Designing an antibody against a Haloarcula output domain

The binder covers an exposed loop and the neighbouring helices of the halobacterial output domain-containing protein from Haloarcula. This surface mixes glutamates and small polar residues with valine and proline.

Target sequence: MSLEWNETETVFWANQYESPSEAIVTAIAAKESVTETSLPPLYNQIDPDALDTLVAGQSTDDIQISFTYSGYTIRIRDSETIEITPT

Starting antibody Fv: VH: QVQLVQSGAEVKKPGASVKVSCKASGYTFTSSSIHWVRQAPGQRLEWMGWIITNIGKTRYSQKFQDRVTITRDTSTTTAYMELSSLRSEDTAVYYCALHYYNEGGGLESIWGQGTMVTVSS VL: DIVMTQSPDSLAVSLGERATINCKSSQSLYSSLYNSNNLAWYQQKPGQPPNLLIYWASTRASGVPDRFSGSGSGTDFTLTISSLQAEDVAVYYCHQYIIDPQTFGGGTKVEIK

The predicted pose of the binder on its target:
């Protein structure tokens, strides 16, 4: 048995996923070793369409979005990456 | 009342395509995932794939990956499953299904009534 | 892929007696996300869609009579009907929803003896 590593993961969503919301759901499902459909709906925490529009519409590093989802803290500080940290 | 209502039975020839609709009502469509499951006569249930309705992400069984497309239209609260290059082995009842939490916190599993697709020459 | 193996394939039980159906998975169905096993039991009658009985291995779905119970964990699961009623004649399926592709057992047909 190993201790779980409490580490921030940075996901470069723009080159892997269609949207930030897809990237969040997919990354967390992988961390939990479950199908994405087992996660609580992202909409319960933030409107995914609104999130995607805000993040995809920005061309600078002045975005500051933070929320919790499924036991993780999600931070978005630019238009290309998402930081995921166990809460 | 949560409901999934599917389109009617289809008869197809080998090589054709079929698109089955699944109209959802009675809950917030964008807070769910919809699964497609089929059952050939006398056979077990076979999962084909899902769609997460608000973000549009899909996952398909590898068996169907190159022939199935699952989509949704949030404005009509309808999911679709299209299966191409039909073979006689694709003769089955096709179901859409969801799981959701009701106001009392219990999990509900809602299935459509099923759509019979018959593939014959 | 997780293989789901049910036993028996068919079962004849006298009215009012106990029916027991077993399901084995080829991999653990436990998830720390909910501290639960991602296993469901369905009842299906001819010409009807499946109807959820049990989820998370042991939680009864809304409206399901108390005579239905689920137990087990990891890879071994059981559905018990404590006092079989005439309306319980159906095929029963176990279902894993922990990872894709999601898979079902082969079914157990329950009949009145």

Numbering is sequential along each chain, and antibody residues are marked heavy or light. All structures and binding outcomes here are computed predictions, not experimental measurements.

At the start, heavy Ser33, His35 and Trp50 surround target Thr37, while heavy Ile55 rests on target Glu22, Val25 and Pro48. Heavy Lys57 and Arg59 form salt bridges with target Glu22 and Glu36, respectively, and CDR-L3 hydrogen-bonds to target Thr35 and Ser38. Each variant is built on, and compared with, the best design so far, called the current lead.

Problem: How does heavy Arg59→Ser + light Ser31→Ala + light Tyr97→Trp compare with the start?

Solution: It ranks worse and is dropped. Heavy Ser59 cannot replace the arginine's salt bridge to target Glu36, and light Tyr34 loses its hydrogen bond to the target Ser38 backbone. Light Trp97 keeps its backbone bond to that serine and adds packing, while light position 31 stays peripheral. The missing charge pair is a plausible cause.

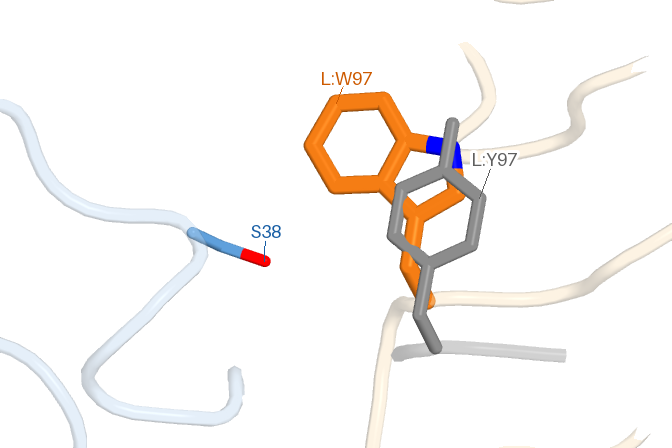
Light Tyr97→Trp beside target Ser38, with the old side chain gray, the new one orange and the target blue. These views use one predicted model apiece and draw its polar contacts as dashes; the text goes by what most predictions agree on, which may be fewer bonds.

Problem: What does heavy Ile52→Leu + light Ser32→Arg do?

Solution: This variant outperforms in silico and becomes the current lead. Heavy Leu52 settles against target Thr37, which isoleucine only grazed. Light Arg32, longer than serine and positively charged, forms a salt bridge with target Glu32, bonds to the target Lys31 backbone and lies against target Trp5. Either substitution could account for the gain.

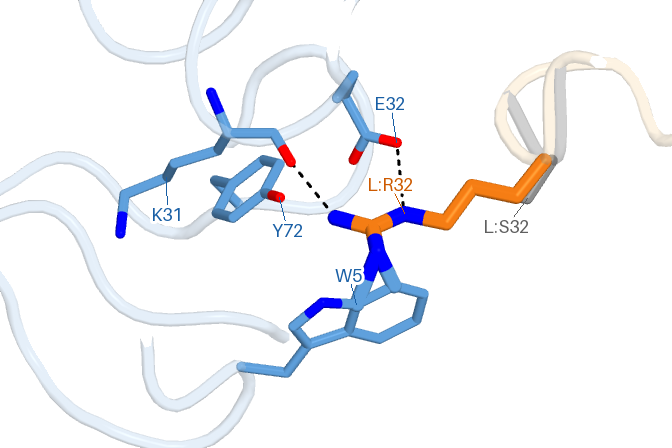
Light Ser32→Arg with target Trp5, Lys31, Glu32 and Tyr72.

Problem: What follows from heavy Thr30→Val + heavy Ser31→Ala + heavy Asn54→Ser?

Solution: Binding is predicted to be tighter, and all three are carried forward. Glancing contacts become packing, heavy Val30 against target Tyr43 and heavy Ala31 against target Pro41. Heavy Ser54 eases away from target Pro48, and light Leu33 gains target Leu39. Nonpolar side chains may suit the tyrosine and proline rings better than hydroxyls do.

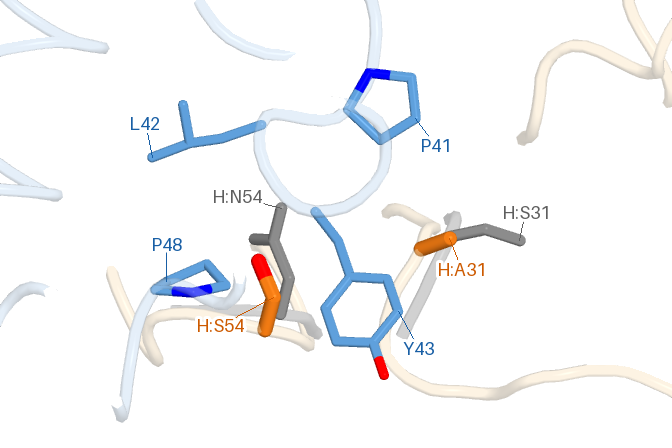
Heavy Asn54→Ser + heavy Ser31→Ala with target Pro41, Leu42, Tyr43 and Pro48.

Problem: How does light Arg32→Asn + light Ile99→Val fare?

Solution: It ranks about level, so the current lead stays. Light Asn32 gives up the arginine's contacts, while light Val99 skims target Ser33 and Thr35 as isoleucine did. This suggests that the salt bridge to target Glu32 is dispensable, as exposed charge pairs often are.

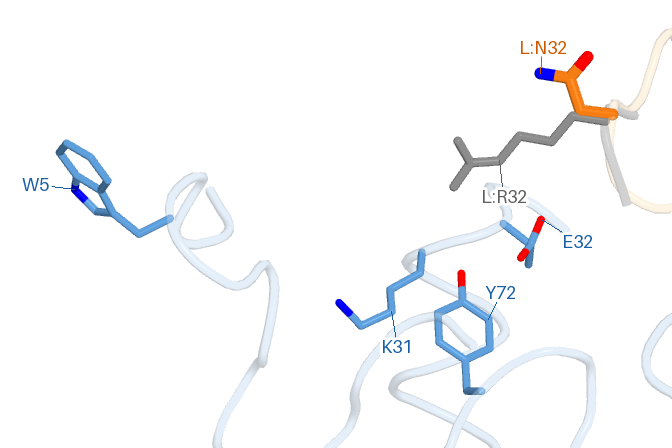
Light Arg32→Asn with target Trp5, Lys31 and Glu32.

Problem: What is the effect of heavy Trp50→Lys + light Arg32→Tyr?

Solution: The variant ranks far worse and is discarded. It has no reliable docked structure, so only the old contacts offer clues. Heavy Trp50 bonds to target Thr35 and covers target Glu36 and Thr37, a job a flexible lysine probably cannot do. The tyrosine may also contribute to the loss.

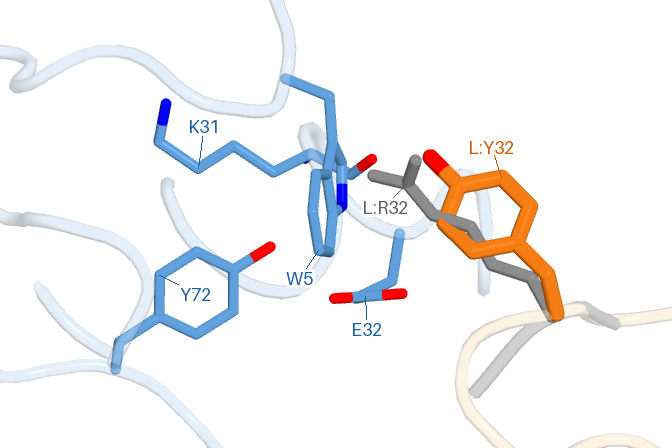
Light Arg32→Tyr, overlaid on the earlier pose, with target Trp5, Lys31 and Glu32.

Problem: Where does heavy Ile55→Ser + light Ser31→Asn + light Arg32→Phe rank?

Solution: Far below the current lead, which stays. Heavy Ile55 spans target Ser21, Glu22, Val25 and Pro48, but serine reaches only Glu22. Salt bridges from heavy Lys57 to target Glu22 and heavy Arg59 to target Glu36 vanish, as does heavy Leu52's packing. Light Phe32 finds no lasting partner and light Asn31 remains marginal. New light-chain packing elsewhere apparently cannot offset a loosened CDR-H2.

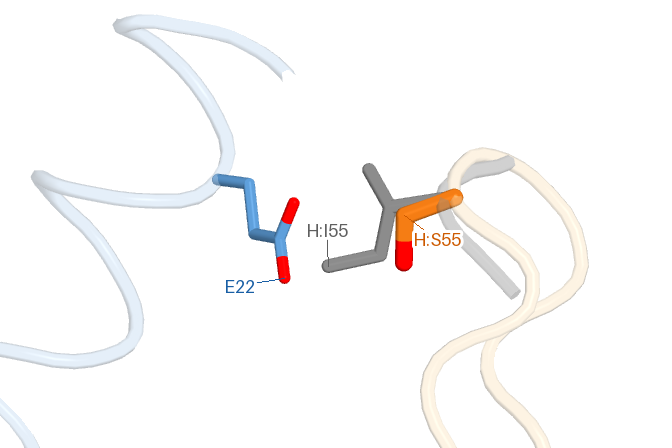
Heavy Ile55→Ser near target Glu22, with the old binder overlaid on the new pose.

Problem: What happens with heavy Tyr101→Leu + light Arg32→Phe?

Solution: The pair underperforms badly in silico and is not kept. Heavy position 101 moves from brushing target residues 37 to 39 to packing against target Tyr43. Light position 32 leaves target Glu32 for target Glu22, Val25 and Glu36, previously heavy-chain territory. That suggests a different docking arrangement, which cannot be assigned to either substitution alone.

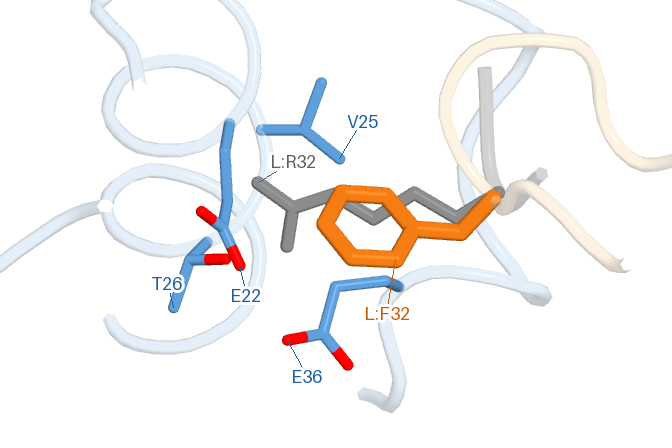
Light Arg32→Phe near target Glu22, Val25, Thr26 and Glu36, with the old binder overlaid on the new pose.

Problem: How does the design respond to light Arg32→Thr + light Asp100→Leu?

Solution: Predicted binding is much weaker, and the current lead stands. No dependable pose emerges. Light Asp100 sits near the like charge of target Glu36, but also hydrogen-bonds to target Thr35. Leucine removes both features, and the bond may matter more than the repulsion, although the threonine could share the blame.

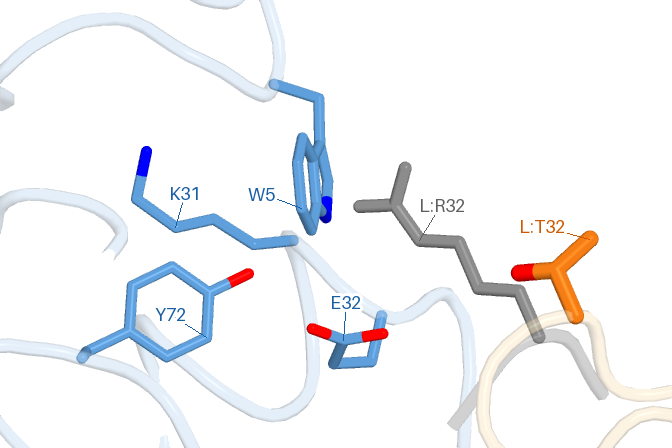
Light Arg32→Thr, overlaid on the earlier pose, with target Trp5, Lys31 and Glu32.

Problem: What comes of heavy Ile55→Leu + heavy Lys57→Tyr + light Arg32→Ser?

Solution: It ranks far worse and is set aside. The antibody shifts, with heavy Tyr57 meeting target Leu54, Gln64 and Ile65 in place of the lysine's salt bridges to target Glu22 and Glu36. Heavy Leu55 and light Ser32 leave their old partners for faint contacts elsewhere. Losing the positive charge at heavy position 57 may help unseat the original pose.

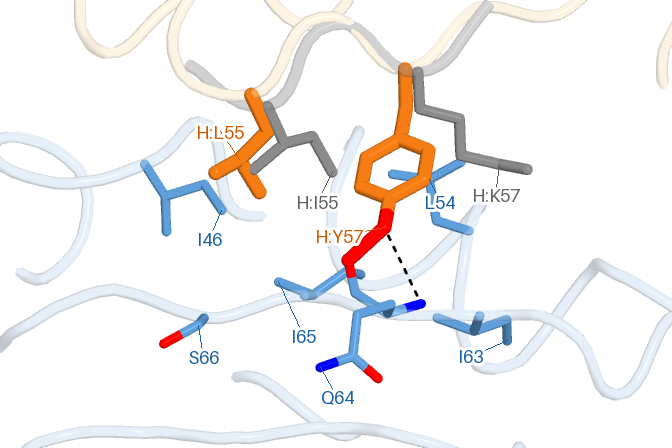
Heavy Lys57→Tyr + heavy Ile55→Leu near target Ile46, Leu54, Gln64 and Ile65, with the old binder overlaid on the new pose.

Problem: How does heavy Tyr101→Leu + light Ser31→Gly compare?

Solution: It ranks better and becomes the current lead. Heavy Leu101 fits against target Ser38, which tyrosine only brushed, and light Gly31 gives up a faint contact with target Val34. Heavy Tyr100 and light Tyr34 gain packing against target Pro41 and Pro40, respectively, while light Tyr34 and Asn38 lose hydrogen bonds to target Ser38. Closer packing may outweigh those bonds. The same leucine fared badly alongside light Phe32, so its companions seem to matter.

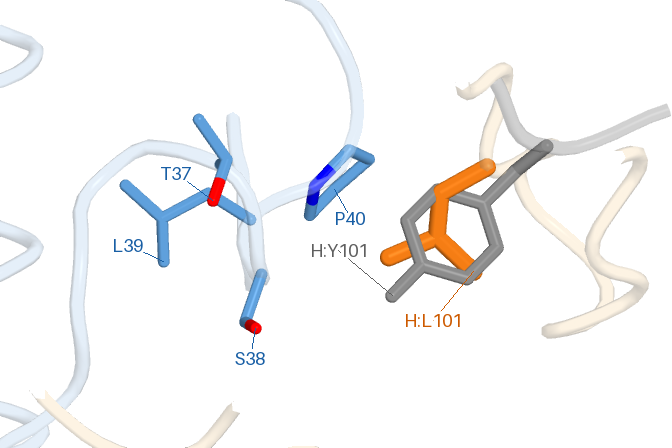
Heavy Tyr101→Leu with target Thr37, Ser38, Leu39 and Pro40.

Problem: What does heavy Lys57→Arg + light Asn38→Asp do?

Solution: The variant is predicted to bind more weakly and is dropped. Heavy Arg57 keeps the salt bridges and adds a hydrogen bond to target Thr26, while light position 38 still grazes target Ser38. Light Tyr34 regains its bond to that serine's backbone, but packing against target Pro40, Pro41 and Tyr43 diminishes. That may be the cost, since the substituted residues' own contacts do not explain it.

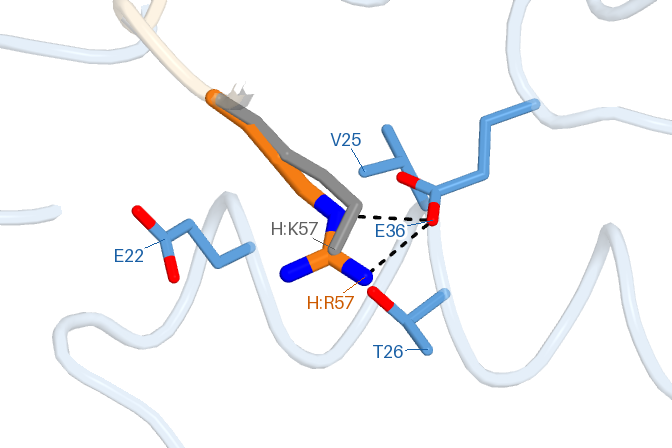
Heavy Lys57→Arg with target Glu22, Val25, Thr26 and Glu36.

Problem: How does heavy Ala31→Ser + heavy Ile55→Ser + heavy Arg59→His fare?

Solution: It underperforms by a wide margin in silico, leaving the current lead in place. Heavy Ser31 still lies against target Pro41 and Tyr43. However, heavy Ser55 loses the patch around target Val25, and heavy His59, shorter and mostly neutral, loses the bridge to target Glu36. These losses are the likelier causes, despite some new contacts elsewhere.

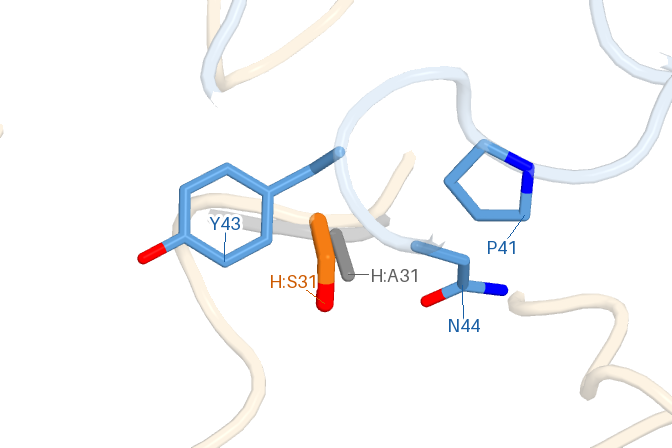
Heavy Ala31→Ser with target Pro41, Tyr43 and Asn44.

Problem: What follows from heavy Leu101→Thr + heavy Glu103→Tyr + light Tyr34→Thr?

Solution: Modelled binding is much weaker, and none is kept. All three positions disengage, giving up heavy Leu101's packing against target Ser38, heavy Glu103's hydrogen bond to target Gln45 and light Tyr34's contact with target Pro40. The threonines are probably too short to reach the loop.

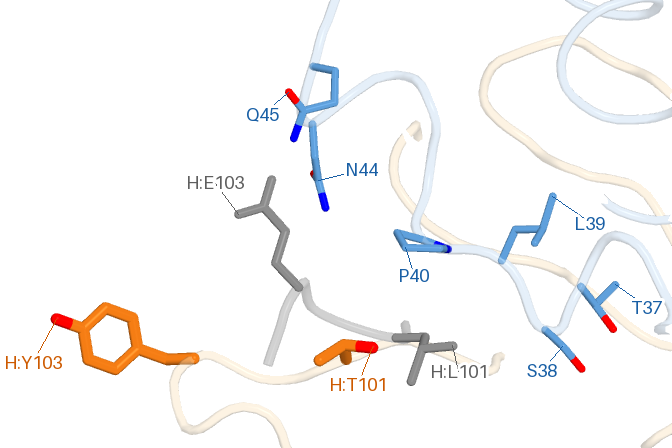
Heavy Leu101→Thr + heavy Glu103→Tyr with target Ser38, Pro40, Asn44 and Gln45.

Problem: Where does heavy Lys57→Trp + light Ile98→Thr + light Gln102→Tyr rank?

Solution: Far worse, so the current lead remains. The variant cannot be placed with confidence. Tryptophan lacks the charge to pair with target Glu22 and Glu36, and tyrosine may not fit where light Gln102 bonds to target Thr37. Light Ile98 bonds to target Thr35 through its backbone, which threonine could in principle also do.

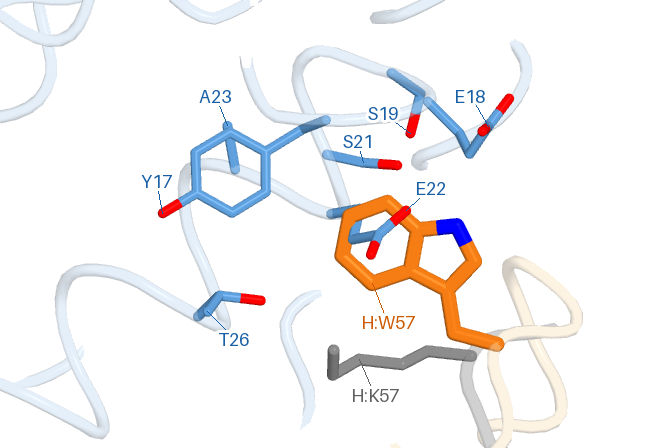
Heavy Lys57→Trp, overlaid on the earlier pose, with target Ser21, Glu22 and Thr26.

Problem: What is the effect of heavy Ile55→Asn + light Asp100→Gln + light Gln102→Leu?

Solution: This variant ranks far worse and is discarded. Its pose is uncertain, so explanations are tentative. Asparagine brings a polar group to the patch at target Val25 and Pro48, glutamine may disturb the bond to target Thr35, and a leucine side chain cannot hydrogen-bond to target Thr37.

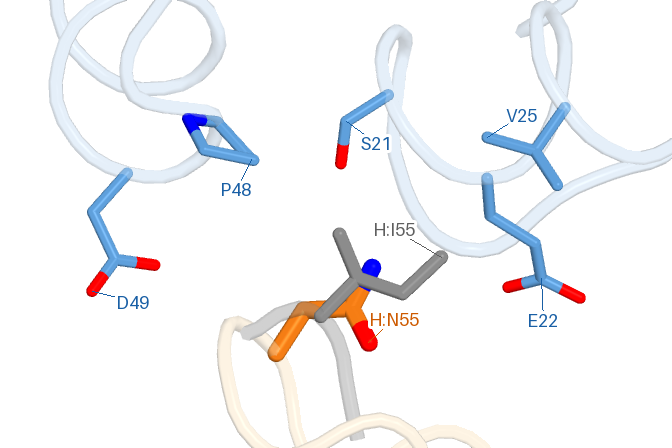
Heavy Ile55→Asn, overlaid on the earlier pose, with target Ser21, Glu22, Val25 and Pro48.

The best design overall carries heavy Thr30→Val + Ser31→Ala + Ile52→Leu + Asn54→Ser + Tyr101→Leu and light Ser31→Gly + Ser32→Arg. It ranks far better than the start, and its interface is confidently predicted.

Final sequence: VH: QVQLVQSGAEVKKPGASVKVSCKASGYTFVASSIHWVRQAPGQRLEWMGWILTSIGKTRYSQKFQDRVTITRDTSTTTAYMELSSLRSEDTAVYYCALHYLNEGGGLESIWGQGTMVTVSS VL: DIVMTQSPDSLAVSLGERATINCKSSQSLYGRLYNSNNLAWYQQKPGQPPNLLIYWASTRASGVPDRFSGSGSGTDFTLTISSLQAEDVAVYYCHQYIIDPQTFGGGTKVEIK

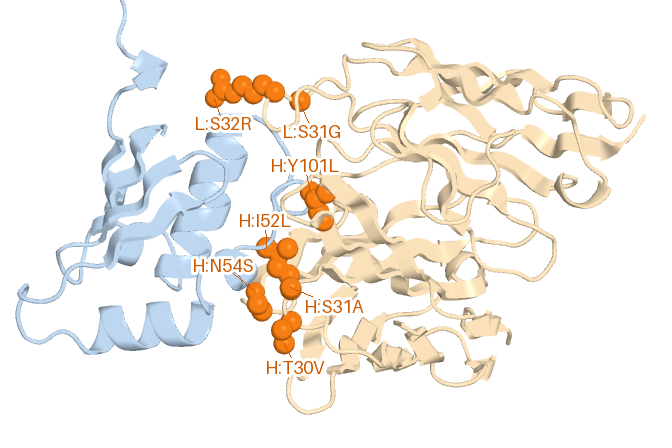
The final complex, with the target pale blue, the binder pale orange and side chains that differ from the start as orange spheres.

Because substitutions always came in groups, the lessons for single positions are inferences. The predictions favor a close fit around the target loop from Thr35 to Pro41, with aromatics at heavy 50, heavy 100 and light 34, leucines at heavy 52 and 101, and hydrogen bonds from light Asp100 and Gln102. They favor positive side chains at heavy 57 and 59, facing target Glu22 and Glu36, and isoleucine at heavy 55, over target Val25 and Pro48. Small nonpolar residues at heavy 30 and 31 suit target Pro41 and Tyr43, while light 32 accepts arginine or asparagine.

Designs rank worse when they include polar residues at heavy 55, uncharged ones at heavy 57 or 59, aromatics at light 32, or replacements for the side chains that hydrogen-bond to target Thr35 and Thr37. The predictions favor preserving that core and improving the packing around it.